Substitutions in an antibody Fv against an archaeal sliding clamp

The starting design was an antibody Fv with no reliably modelled position on its target, DNA polymerase sliding clamp 1 (pcn1) from Pyrobaculum aerophilum. All structures and binding effects here were predicted by computer, and none was measured. Residues are numbered sequentially along each chain, not by an antibody scheme.

Target sequence: MAKQVLTYIDAKEFAYIIDSISVLVEEANFLIRNDGLYLRALDVSRTAMVDLAIPKESFEEFPEVEELRFGLNFKELKKLLRRVKKGDKISMEFEEGRVRIKLIGKSVRSIVVPSIEVVGEELPTPKVVYTAMVKAASDVLATAVKDADAVADEVKFEASEEALIISASSDKGEVEVKLDKNSELVYEFDVKEPASARFSLEYLVDITSKTSKISDIVTIELATAKPIYLSFDIPAGGKISYFIAPRVE

Starting design: VH: QVQLQQSGPGLVKPSQTLSLTCAISGDSVSSNSAAWNWIRQSPSRGLEWLGRTYYRSEWYNDYAESVKSRITINPDTSKNQFSLQLNSVTPEDTAVYYCARDEGSQASMEDYFGTGAFDIWGQGTMVTVSS VL: DIQMTQSPSSLSASVGDRVTITCRTSQSISSYLNWYQQKPGKAPKLLIYAASSLQSGVPSRFSGSGSGTDFTLTISSLQPEDFATYYCQQSYTFGQGTKVEIK

Computed backbone of the complex, before any changes:
Amino acid sequence: MAKQVLTYIDAKEFAYIIDSISVLVEEANFLIRNDGLYLRALDVSRTAMVDLAIPKESFEEFPEVEELRFGLNFKELKKLLRRVKKGDKISMEFEEGRVRIKLIGKSVRSIVVPSIEVVGEELPTPKVVYTAMVKAASDVLATAVKDADAVADEVKFEASEEALIISASSDKGEVEVKLDKNSELVYEFDVKEPASARFSLEYLVDITSKTSKISDIVTIELATAKPIYLSFDIPAGGKISYFIAPRVE
Amino acid sequence: QVQLQQSGPGLVKPSQTLSLTCAISGDSVSSNSAAWNWIRQSPSRGLEWLGRTYYRSEWYNDYAESVKSRITINPDTSKNQFSLQLNSVTPEDTAVYYCARDEGSQASMEDYFGTGAFDIWGQGTMVTVSS
Amino acid sequence: DIQMTQSPSSLSASVGDRVTITCRTSQSISSYLNWYQQKPGKAPKLLIYAASSLQSGVPSRFSGSGSGTDFTLTISSLQPEDFATYYCQQSYTFGQGTKVEIK
């Protein structure tokens, strides 16, 4: 009889994934289906959404289930994950009302956390028709939003046929970062229509900082006054992505 | 309470422009929690959403792909109205046209899930496109 | 895009009957489905929003349920004024309608 066990080879990468999700939420439901691990959640203000999909092929062990849903509080999980060492695996054993989490390295360390009930239905995919797409080095985006945060509480993204411009302005100063379509740090550039939108920096600094540890490449999608879409491919397979609603004022 | 009153001609010749107006009472066309829609109904296609206009710090429009190249929806804040113009009409554009409010649109990700309900409708205008 | 199929396309029922209409969507959604009633020559009227929430002024004999891709509108005891066509709607897409006729 197969146990309900999920094992991820790179525990450090999994820790970065958890850190990235926890920027938006303190707790969320994971959904295990026969083809992968999924999570979708909104922050408390309902202005940002995180979307995780990891195919079962990315795991060393994966449960044989049609569907298994469990909620976790990330505060306690993150405390365990700070103890992860290079080369550790992480395993999760699903039991009635609780999850046994193991870090598997030179020694095996484990913690049991409750499986909590997180209220909410599965969220649909946002209905946005994007007109601009840029793939670029993720650390360039992280640096740009961090620079913007130093001077303002919002950032403007402008995509033209020639460049993506990330800018912020206030009484403290001005910042402008230009990603020319021909830059070595821009890997793909597809602008069908110019796009412009402004976003709160509330989450962007932490999102880009955490996810740049997962992926060297970010896909940025924009449409005028629509949510920004940020996507990061996970090296072992799958994707973590974000939608952030535009500033209304 | 909130009411939508439609006006406009019921007969339009092929290749001309269909123009309708929807007057709002009890709410504002610039309400930051509402969006103002045009929906049509025909025997062959049933109920079909055409587009909307709404104010969120600026004016925005969303149009159905099927009519995007021919449609314009404009607010008129001074008259508290919004309009439909559909260019280059054919007999396939013959339908009953409704204006409708969807409320609950917020400056949040939920605005983009397509979950708005059309809670207030105009009375409908039968528009025939015929020579 | 979402495709929506209502069942049945039409039905005949008597006053007092329990009537059930279903709507199936092409994509899994959580609770974002709306129901409308339309009488001949009139605009649609919102009955149920978010799958199960009753719109203000709508009689309690109307109820909605369902999740995922399968949703149901129920009229617990059909009244003479309930003979109409019913539509489901999600996003900007409407079902083809279900006509409820008197037997």
């Amino acid at each position: 009889m197969a146990k309900q066990v999920l094992t991820y080879i790179d525990a450090k990468e999994f820790a970065y994934i958890i850190d990235s999700i926890s920027v938006l939420v303190e707790e969320a439901n994971f959904l295990i289906r026969n083809d992968g691990l999924y999570l979708r959640a909104l922050d408390v203000s309902r202005t940002a959404m995180v979307d995780l999909a990891i195919p079962k092929e990315s795991f060393e062990e994966f449960p044989e289930v049609e569907e298994l849903r469990f909620g976790l509080n990330f505060k306690e999980l993150k405390k365990l994950l700070r103890r992860v060492k290079k080369g550790d695996k992480i395993s999760m054993e699903f039991e009635e009302g609780r999850v046994r989490i193991k870090l598997i390295g030179k020694s095996v360390r484990s913690i049991v956390v409750p499986s909590i009930e997180v209220v909410g239905e599965e969220l649909p995919t946002p209905k946005v028709v994007y007109t601009a797409m840029v793939k670029a080095a993720s650390d360039v985006l992280a640096t740009a939003v961090k620079d913007a945060d130093a001077v303002a509480d919002e950032v403007k993204f402008e995509a033209s046929e020639e460049a993506l411009i990330i800018s912020a302005s206030s009484d403290k100063g001005e910042v402008e970062v230009k990603l020319d379509k021909n830059s070595e740090l821009v890997y793909e550039f597809d602008v069908k229509e110019p796009a412009s939108a402004r976003f709160s920096l509330e989450y962007l600094v932490d999102i880009t900082s955490k996810t740049s540890k997962i992926s060297d490449i970010v896909t940025i999608e924009l449409a005028t006054a629509k949510p920004i879409y940020l996507s990061f491919d996970i090296p072992a397979g799958g994707k973590i992505s974000y939608f952030i609603a535009p500033r209304v004022e | 309470q909130v009411q939508l009153q439609q006006s406009g001609p019921g007969l339009v010749k092929p290749s001309q422009t269909l123009s309708l107006t929807c007057a709002i009472s009890g709410d504002s066309v610039s309400s930051n929690s509402a969006a103002w829609n045009w929906i049509r109904q025909s025997p062959s296609r049933g109920l079909e959403w055409l587009g909307r206009t709404y104010y969120r710090s600026e004016w925005y429009n969303d149009y159905a792909e099927s009519v995007k190249s021919r449609i314009t929806i404009n607010p008129d804040t001074s008259k508290n109205q919004f309009s439909l113009q559909l260019n280059s009409v054919t007999p396939e554009d013959t339908a009953v046209y409704y204006c409708a409010r969807d409320e609950g649109s917020q400056a949040s990700m939920e605005d983009y899930f397509g979950t708005g309900a059309f809670d207030i409708w105009g009375q409908g205008t039968m528009v025939t496109v015929s020579s | 895009d979402i495709q929506m199929t209502q069942s049945p396309s039409s039905l005949s029922a008597s006053v007092g009957d329990r009537v059930t209409i279903t709507c199936r969507t092409s994509q899994s959604i959580s609770s974002y489905l709306n129901w409308y009633q339309q009488k001949p020559g009139k605009a649609p009227k919102l009955l149920i929003y978010a799958a199960s929430s009753l719109q203000s002024g709508v009689p309690s004999r109307f109820s909605g349920s369902g999740s995922g891709t399968d949703f149901t509108l129920t009229i617990s005891s059909l009244q003479p004024e309930d003979f109409a066509t019913y539509y489901c709607q999600q996003s900007y897409t409407f079902g083809q309608g279900t006509k409820v006729e008197i037997k």

Trial 1 combined heavy-chain p.Glu58Lys + p.Gly114Asp + p.Thr115Ser, the first in CDR-H2 and the others in CDR-H3. Without a settled pose, the original residues had no assignable contacts. The variant scored as poorly as the start, which remained the incumbent, or best design so far. Reversing one charge and adding another left the placement uncertain.

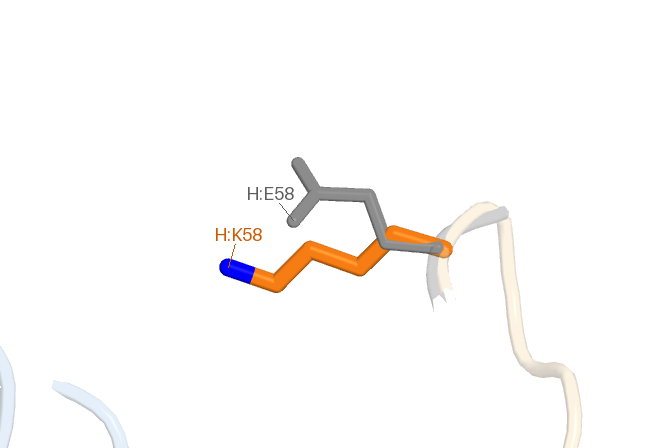
Heavy-chain p.Glu58Lys with the old binder overlaid on the new pose, old side chain gray and new orange; target residues, blue elsewhere, are too distant to appear. Throughout, dashed lines are the polar contacts of just the one model drawn; the description keeps to bonds found in a majority of the models.

Trial 2 paired heavy-chain p.Glu58Lys + light-chain p.Ser91Tyr, replacing a small CDR-L3 side chain with an aromatic one. It scored level with the start. The larger side chain brought no dependable interface.

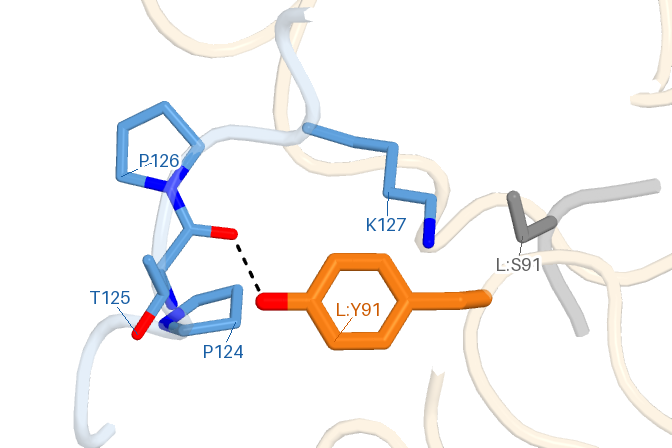
Light-chain p.Ser91Tyr with target Pro124, Thr125, Pro126 and Lys127.

In trial 3, heavy-chain p.Glu58Lys + p.Glu103Tyr removed acidic residues from CDR-H2 and CDR-H3. The modelled interaction stayed just as poor, so making these loops more positive was apparently not enough.

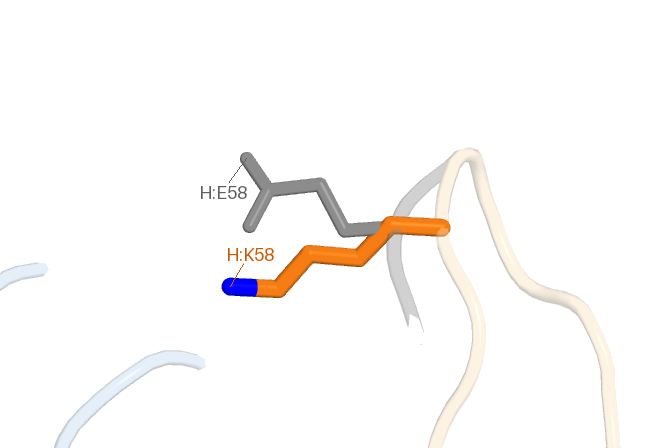
Heavy-chain p.Glu58Lys, with no target residue near enough to draw.

Trial 4 used heavy-chain p.Glu58Lys + p.Ala107Pro, placing a backbone-restricting proline in CDR-H3. This also tied with the start, and its pose remained unresolved.

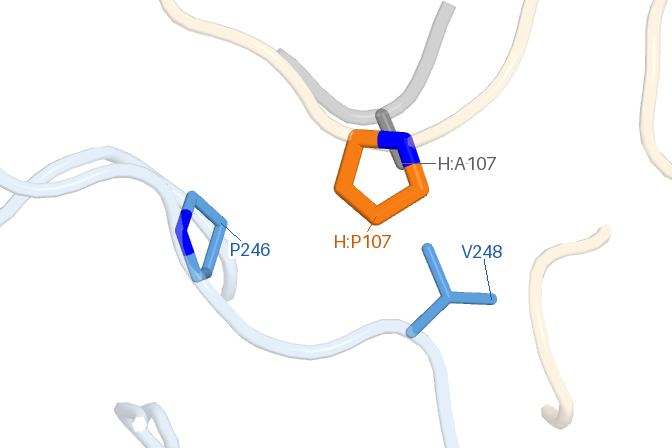
Heavy-chain p.Ala107Pro with target Pro246 and Val248.

Trial 5 made heavy-chain p.Glu58Lys + light-chain p.Ser28Arg, putting a long, positive side chain in CDR-L1. It scored slightly above the start and became the incumbent. The pose was still too uncertain for contacts to explain why. Since Lys58 had appeared in every earlier tie, Arg28 was the likelier contributor, though it was not introduced alone.

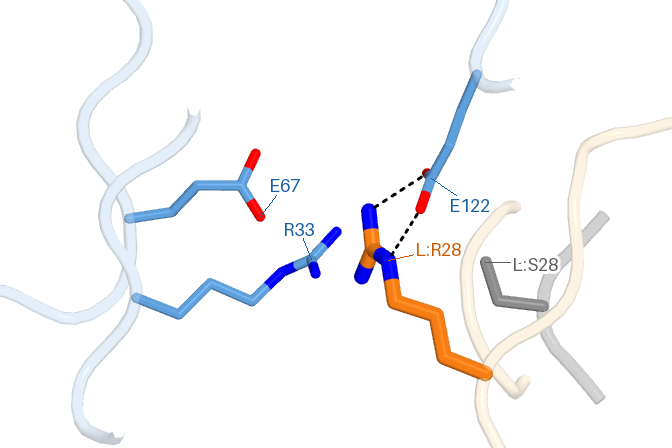
Light-chain p.Ser28Arg with target Arg33, Glu67 and Glu122.

From that design, trial 6 made heavy-chain p.Asn61Asp + light-chain p.Arg28Ser, adding an acid to CDR-H2 and restoring the serine. Neither outgoing residue had trustworthy contacts. The modelled interaction got slightly weaker, with no clear pose to show which substitution was responsible.

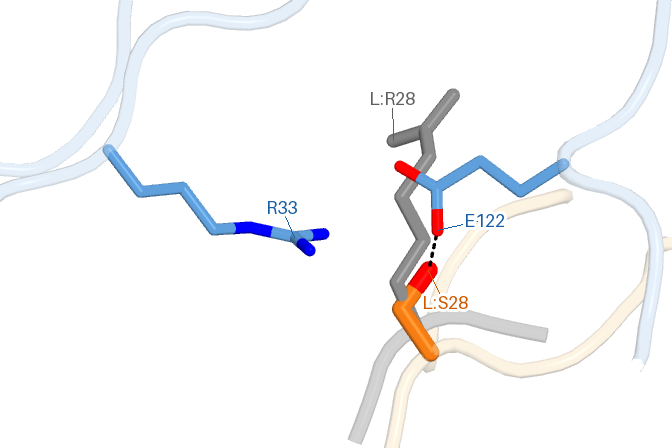
Light-chain p.Arg28Ser with target Arg33 and Glu122, the old binder overlaid on the new pose.

Trial 7 joined heavy-chain p.Thr115Val + p.Gly116Asp, both in CDR-H3, with light-chain p.Arg28Ser. The result scored plainly below the incumbent and remained unplaced. Losing a flexible glycine may have added to any cost of losing the arginine, but the effects could not be separated.

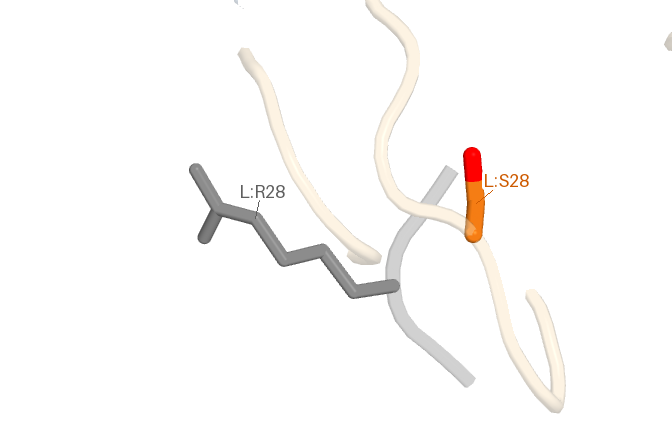
Light-chain p.Arg28Ser, the old binder overlaid on the new pose, with no target residue in drawing range.

At the same positions, trial 8 tried heavy-chain p.Thr115Ser + p.Gly116Pro with light-chain p.Arg28Ser. It came in slightly below the incumbent. Exchanging glycine for rigid proline in this combination did not settle the pose.

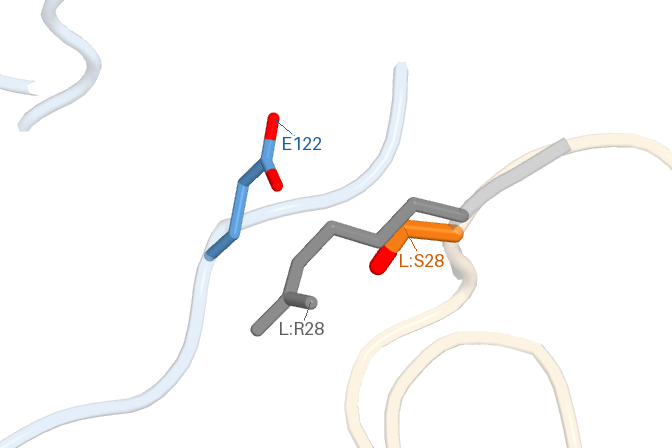
Light-chain p.Arg28Ser with target Glu122, the old binder overlaid on the new pose.

Trial 9 moved the arginine along CDR-L1 through light-chain p.Arg28Ser + p.Ser31Arg. The modelled interaction weakened slightly, so the trial 5 design stayed. No contacts could be trusted, but the unchanged net charge suggested that the arginine's location mattered.

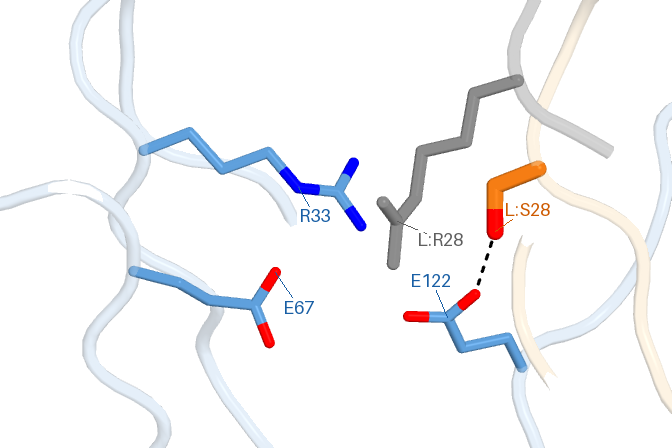
Light-chain p.Arg28Ser with target Arg33, Glu67 and Glu122.

Trial 10 made heavy-chain p.Asp102Glu + p.Gln106Gly, at CDR-H3 positions with no established contacts. It scored above the incumbent and replaced it, and a credible pose emerged. Glu102 made no consistent contact with the target, while Gly106 only grazed target Ala245, Pro246 and Val248. Such sparse contacts did not explain the gain. Removing the glutamine may have let the loop approach more closely, or either substitution may have altered its shape.

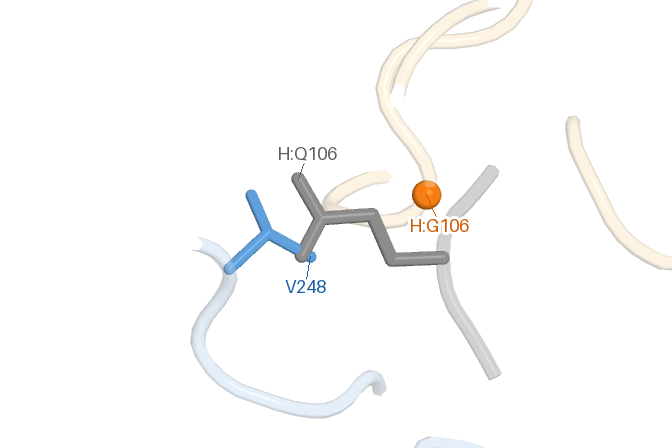
Heavy-chain p.Gln106Gly with target Val248, the old binder overlaid on the new pose.

Trial 11 introduced heavy-chain p.Gly106Pro + p.Met109Ile in the same loop. While Gly106 had brushed the surface, Met109 had rested in a largely hydrophobic site formed by target Leu42, Thr47, Ala48, Pro126, Pro227, Phe243, Ile244 and Ala245, its backbone hydrogen-bonded to that of target Arg46. The modelled interaction became far stronger, and both substitutions were carried forward.

Pro106 now packed against target Val248. Ile109 kept the backbone bond and the same neighbours, except that it exchanged target Pro126 for Met49. Heavy-chain Tyr112 picked up target Pro126, and heavy-chain Phe113 lost target Leu42. Proline may have stiffened the loop while adding nonpolar surface, and branched isoleucine may have filled the site with less flexibility than methionine. Neither could be credited alone.

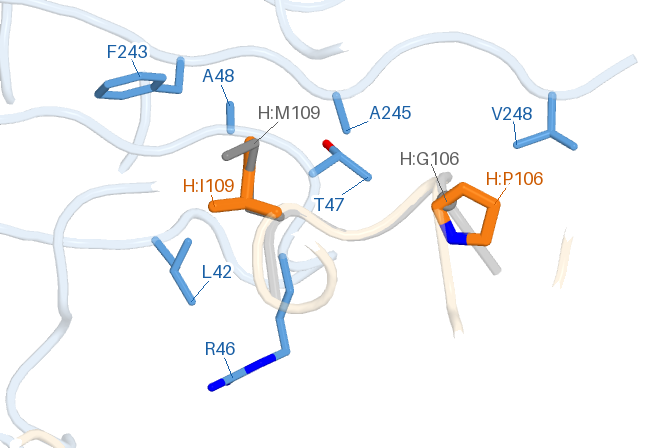
Heavy-chain p.Gly106Pro + p.Met109Ile with target Leu42, Arg46, Thr47, Ala48, Phe243, Ala245 and Val248.

Trial 12 tested heavy-chain p.Phe113Met, replacing a CDR-H3 ring that lay against target Met49, Leu123, Pro124 and Pro126. It scored about the same, and the incumbent was retained. Methionine kept those contacts apart from Met49. Heavy-chain Ile109 gained target Pro126 but lost Thr47, Ala48 and Met49. Light-chain Ser31 formed a hydrogen bond to target Glu121, while light-chain Arg28 approached the similarly charged target Arg69. These shifts may have roughly cancelled, and an aromatic ring seemed dispensable here.

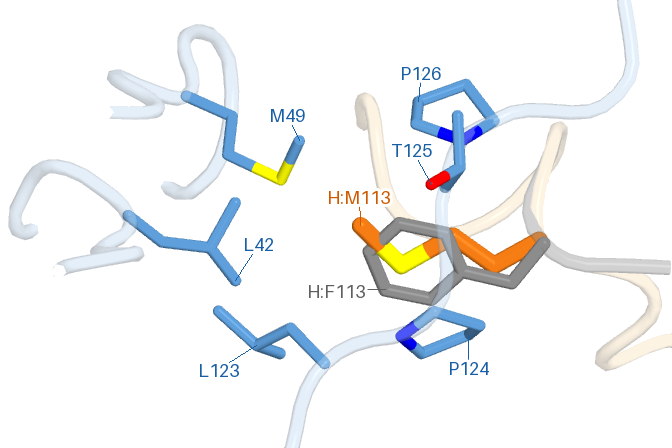
Heavy-chain p.Phe113Met with target Leu42, Met49 and Leu123 through Pro126.

Trial 13 restored starting residues through heavy-chain p.Glu102Asp + p.Pro106Gln and light-chain p.Arg28Ser. Glu102 had lacked a steady partner, Pro106 had touched target Val248, and Arg28 had formed a salt bridge with target Glu122 while lying near target Arg33. The variant scored far below the incumbent and lost its defined pose. Losing the proline packing and salt bridge plausibly contributed, and heavy-chain Ile109 was evidently unable to compensate.

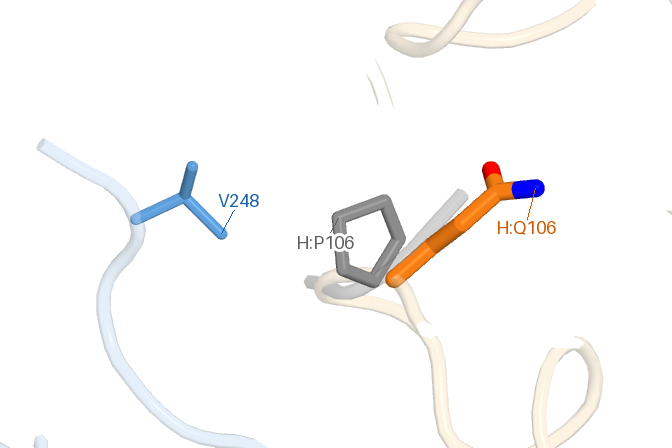
Heavy-chain p.Pro106Gln with target Val248.

Trial 14 made only light-chain p.Arg28Glu, reversing the charge paired with target Glu122 and close to target Arg33. The modelled interaction got far weaker, and the Fv could no longer be placed reliably. Although glutamate might have suited Arg33, the pairing with Glu122 probably mattered more. That reading also fitted serine, which could not form the salt bridge.

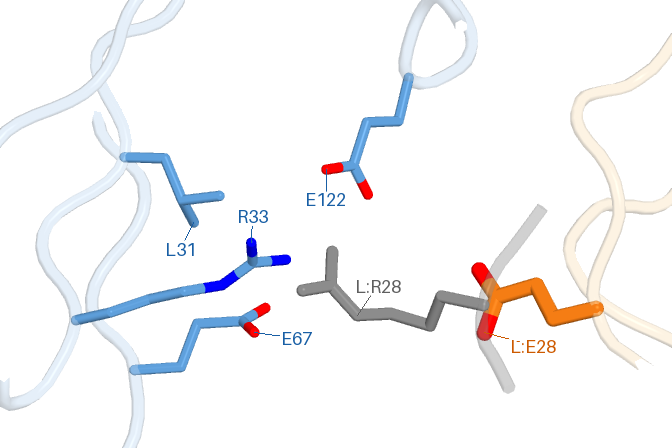
Light-chain p.Arg28Glu with target Leu31, Arg33, Glu67 and Glu122.

The best design overall came from trial 11, scoring far above the start with a confidently predicted interface. Relative to the start, it carried heavy-chain p.Glu58Lys + p.Asp102Glu + p.Gln106Pro + p.Met109Ile and light-chain p.Ser28Arg.

Final design: VH: QVQLQQSGPGLVKPSQTLSLTCAISGDSVSSNSAAWNWIRQSPSRGLEWLGRTYYRSKWYNDYAESVKSRITINPDTSKNQFSLQLNSVTPEDTAVYYCAREEGSPASIEDYFGTGAFDIWGQGTMVTVSS VL: DIQMTQSPSSLSASVGDRVTITCRTSQRISSYLNWYQQKPGKAPKLLIYAASSLQSGVPSRFSGSGSGTDFTLTISSLQPEDFATYYCQQSYTFGQGTKVEIK

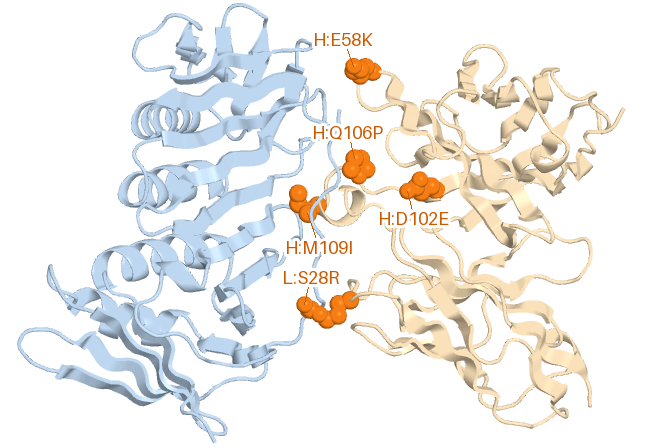
The final complex, target pale blue and binder pale orange, with side chains that differ from the start as orange spheres.

The predictions favored a nonpolar core built from heavy-chain CDR-H3: Ile109 against target Leu42, Met49 and Phe243, Pro106 against Val248, and phenylalanine or methionine at 113 against Leu123, Pro124 and Pro126. Heavy-chain Tyr112, never varied, added packing and a backbone hydrogen bond to target Lys127.

Polar contacts surrounded that core. The best supported was light-chain Arg28 with target Glu122. Heavy-chain Lys58 and Glu110 formed salt bridges with target Glu193 and Arg46, respectively. Heavy-chain Tyr54 and Tyr60 hydrogen-bonded to target Lys226 and the Thr224 backbone, and light-chain Tyr32 and Ser91 to target Glu121 and Lys127, although none of these was tested alone. The predictions argued against an acid at light-chain 28, against moving its arginine to 31, and against restoring its serine together with heavy-chain Asp102 and Gln106.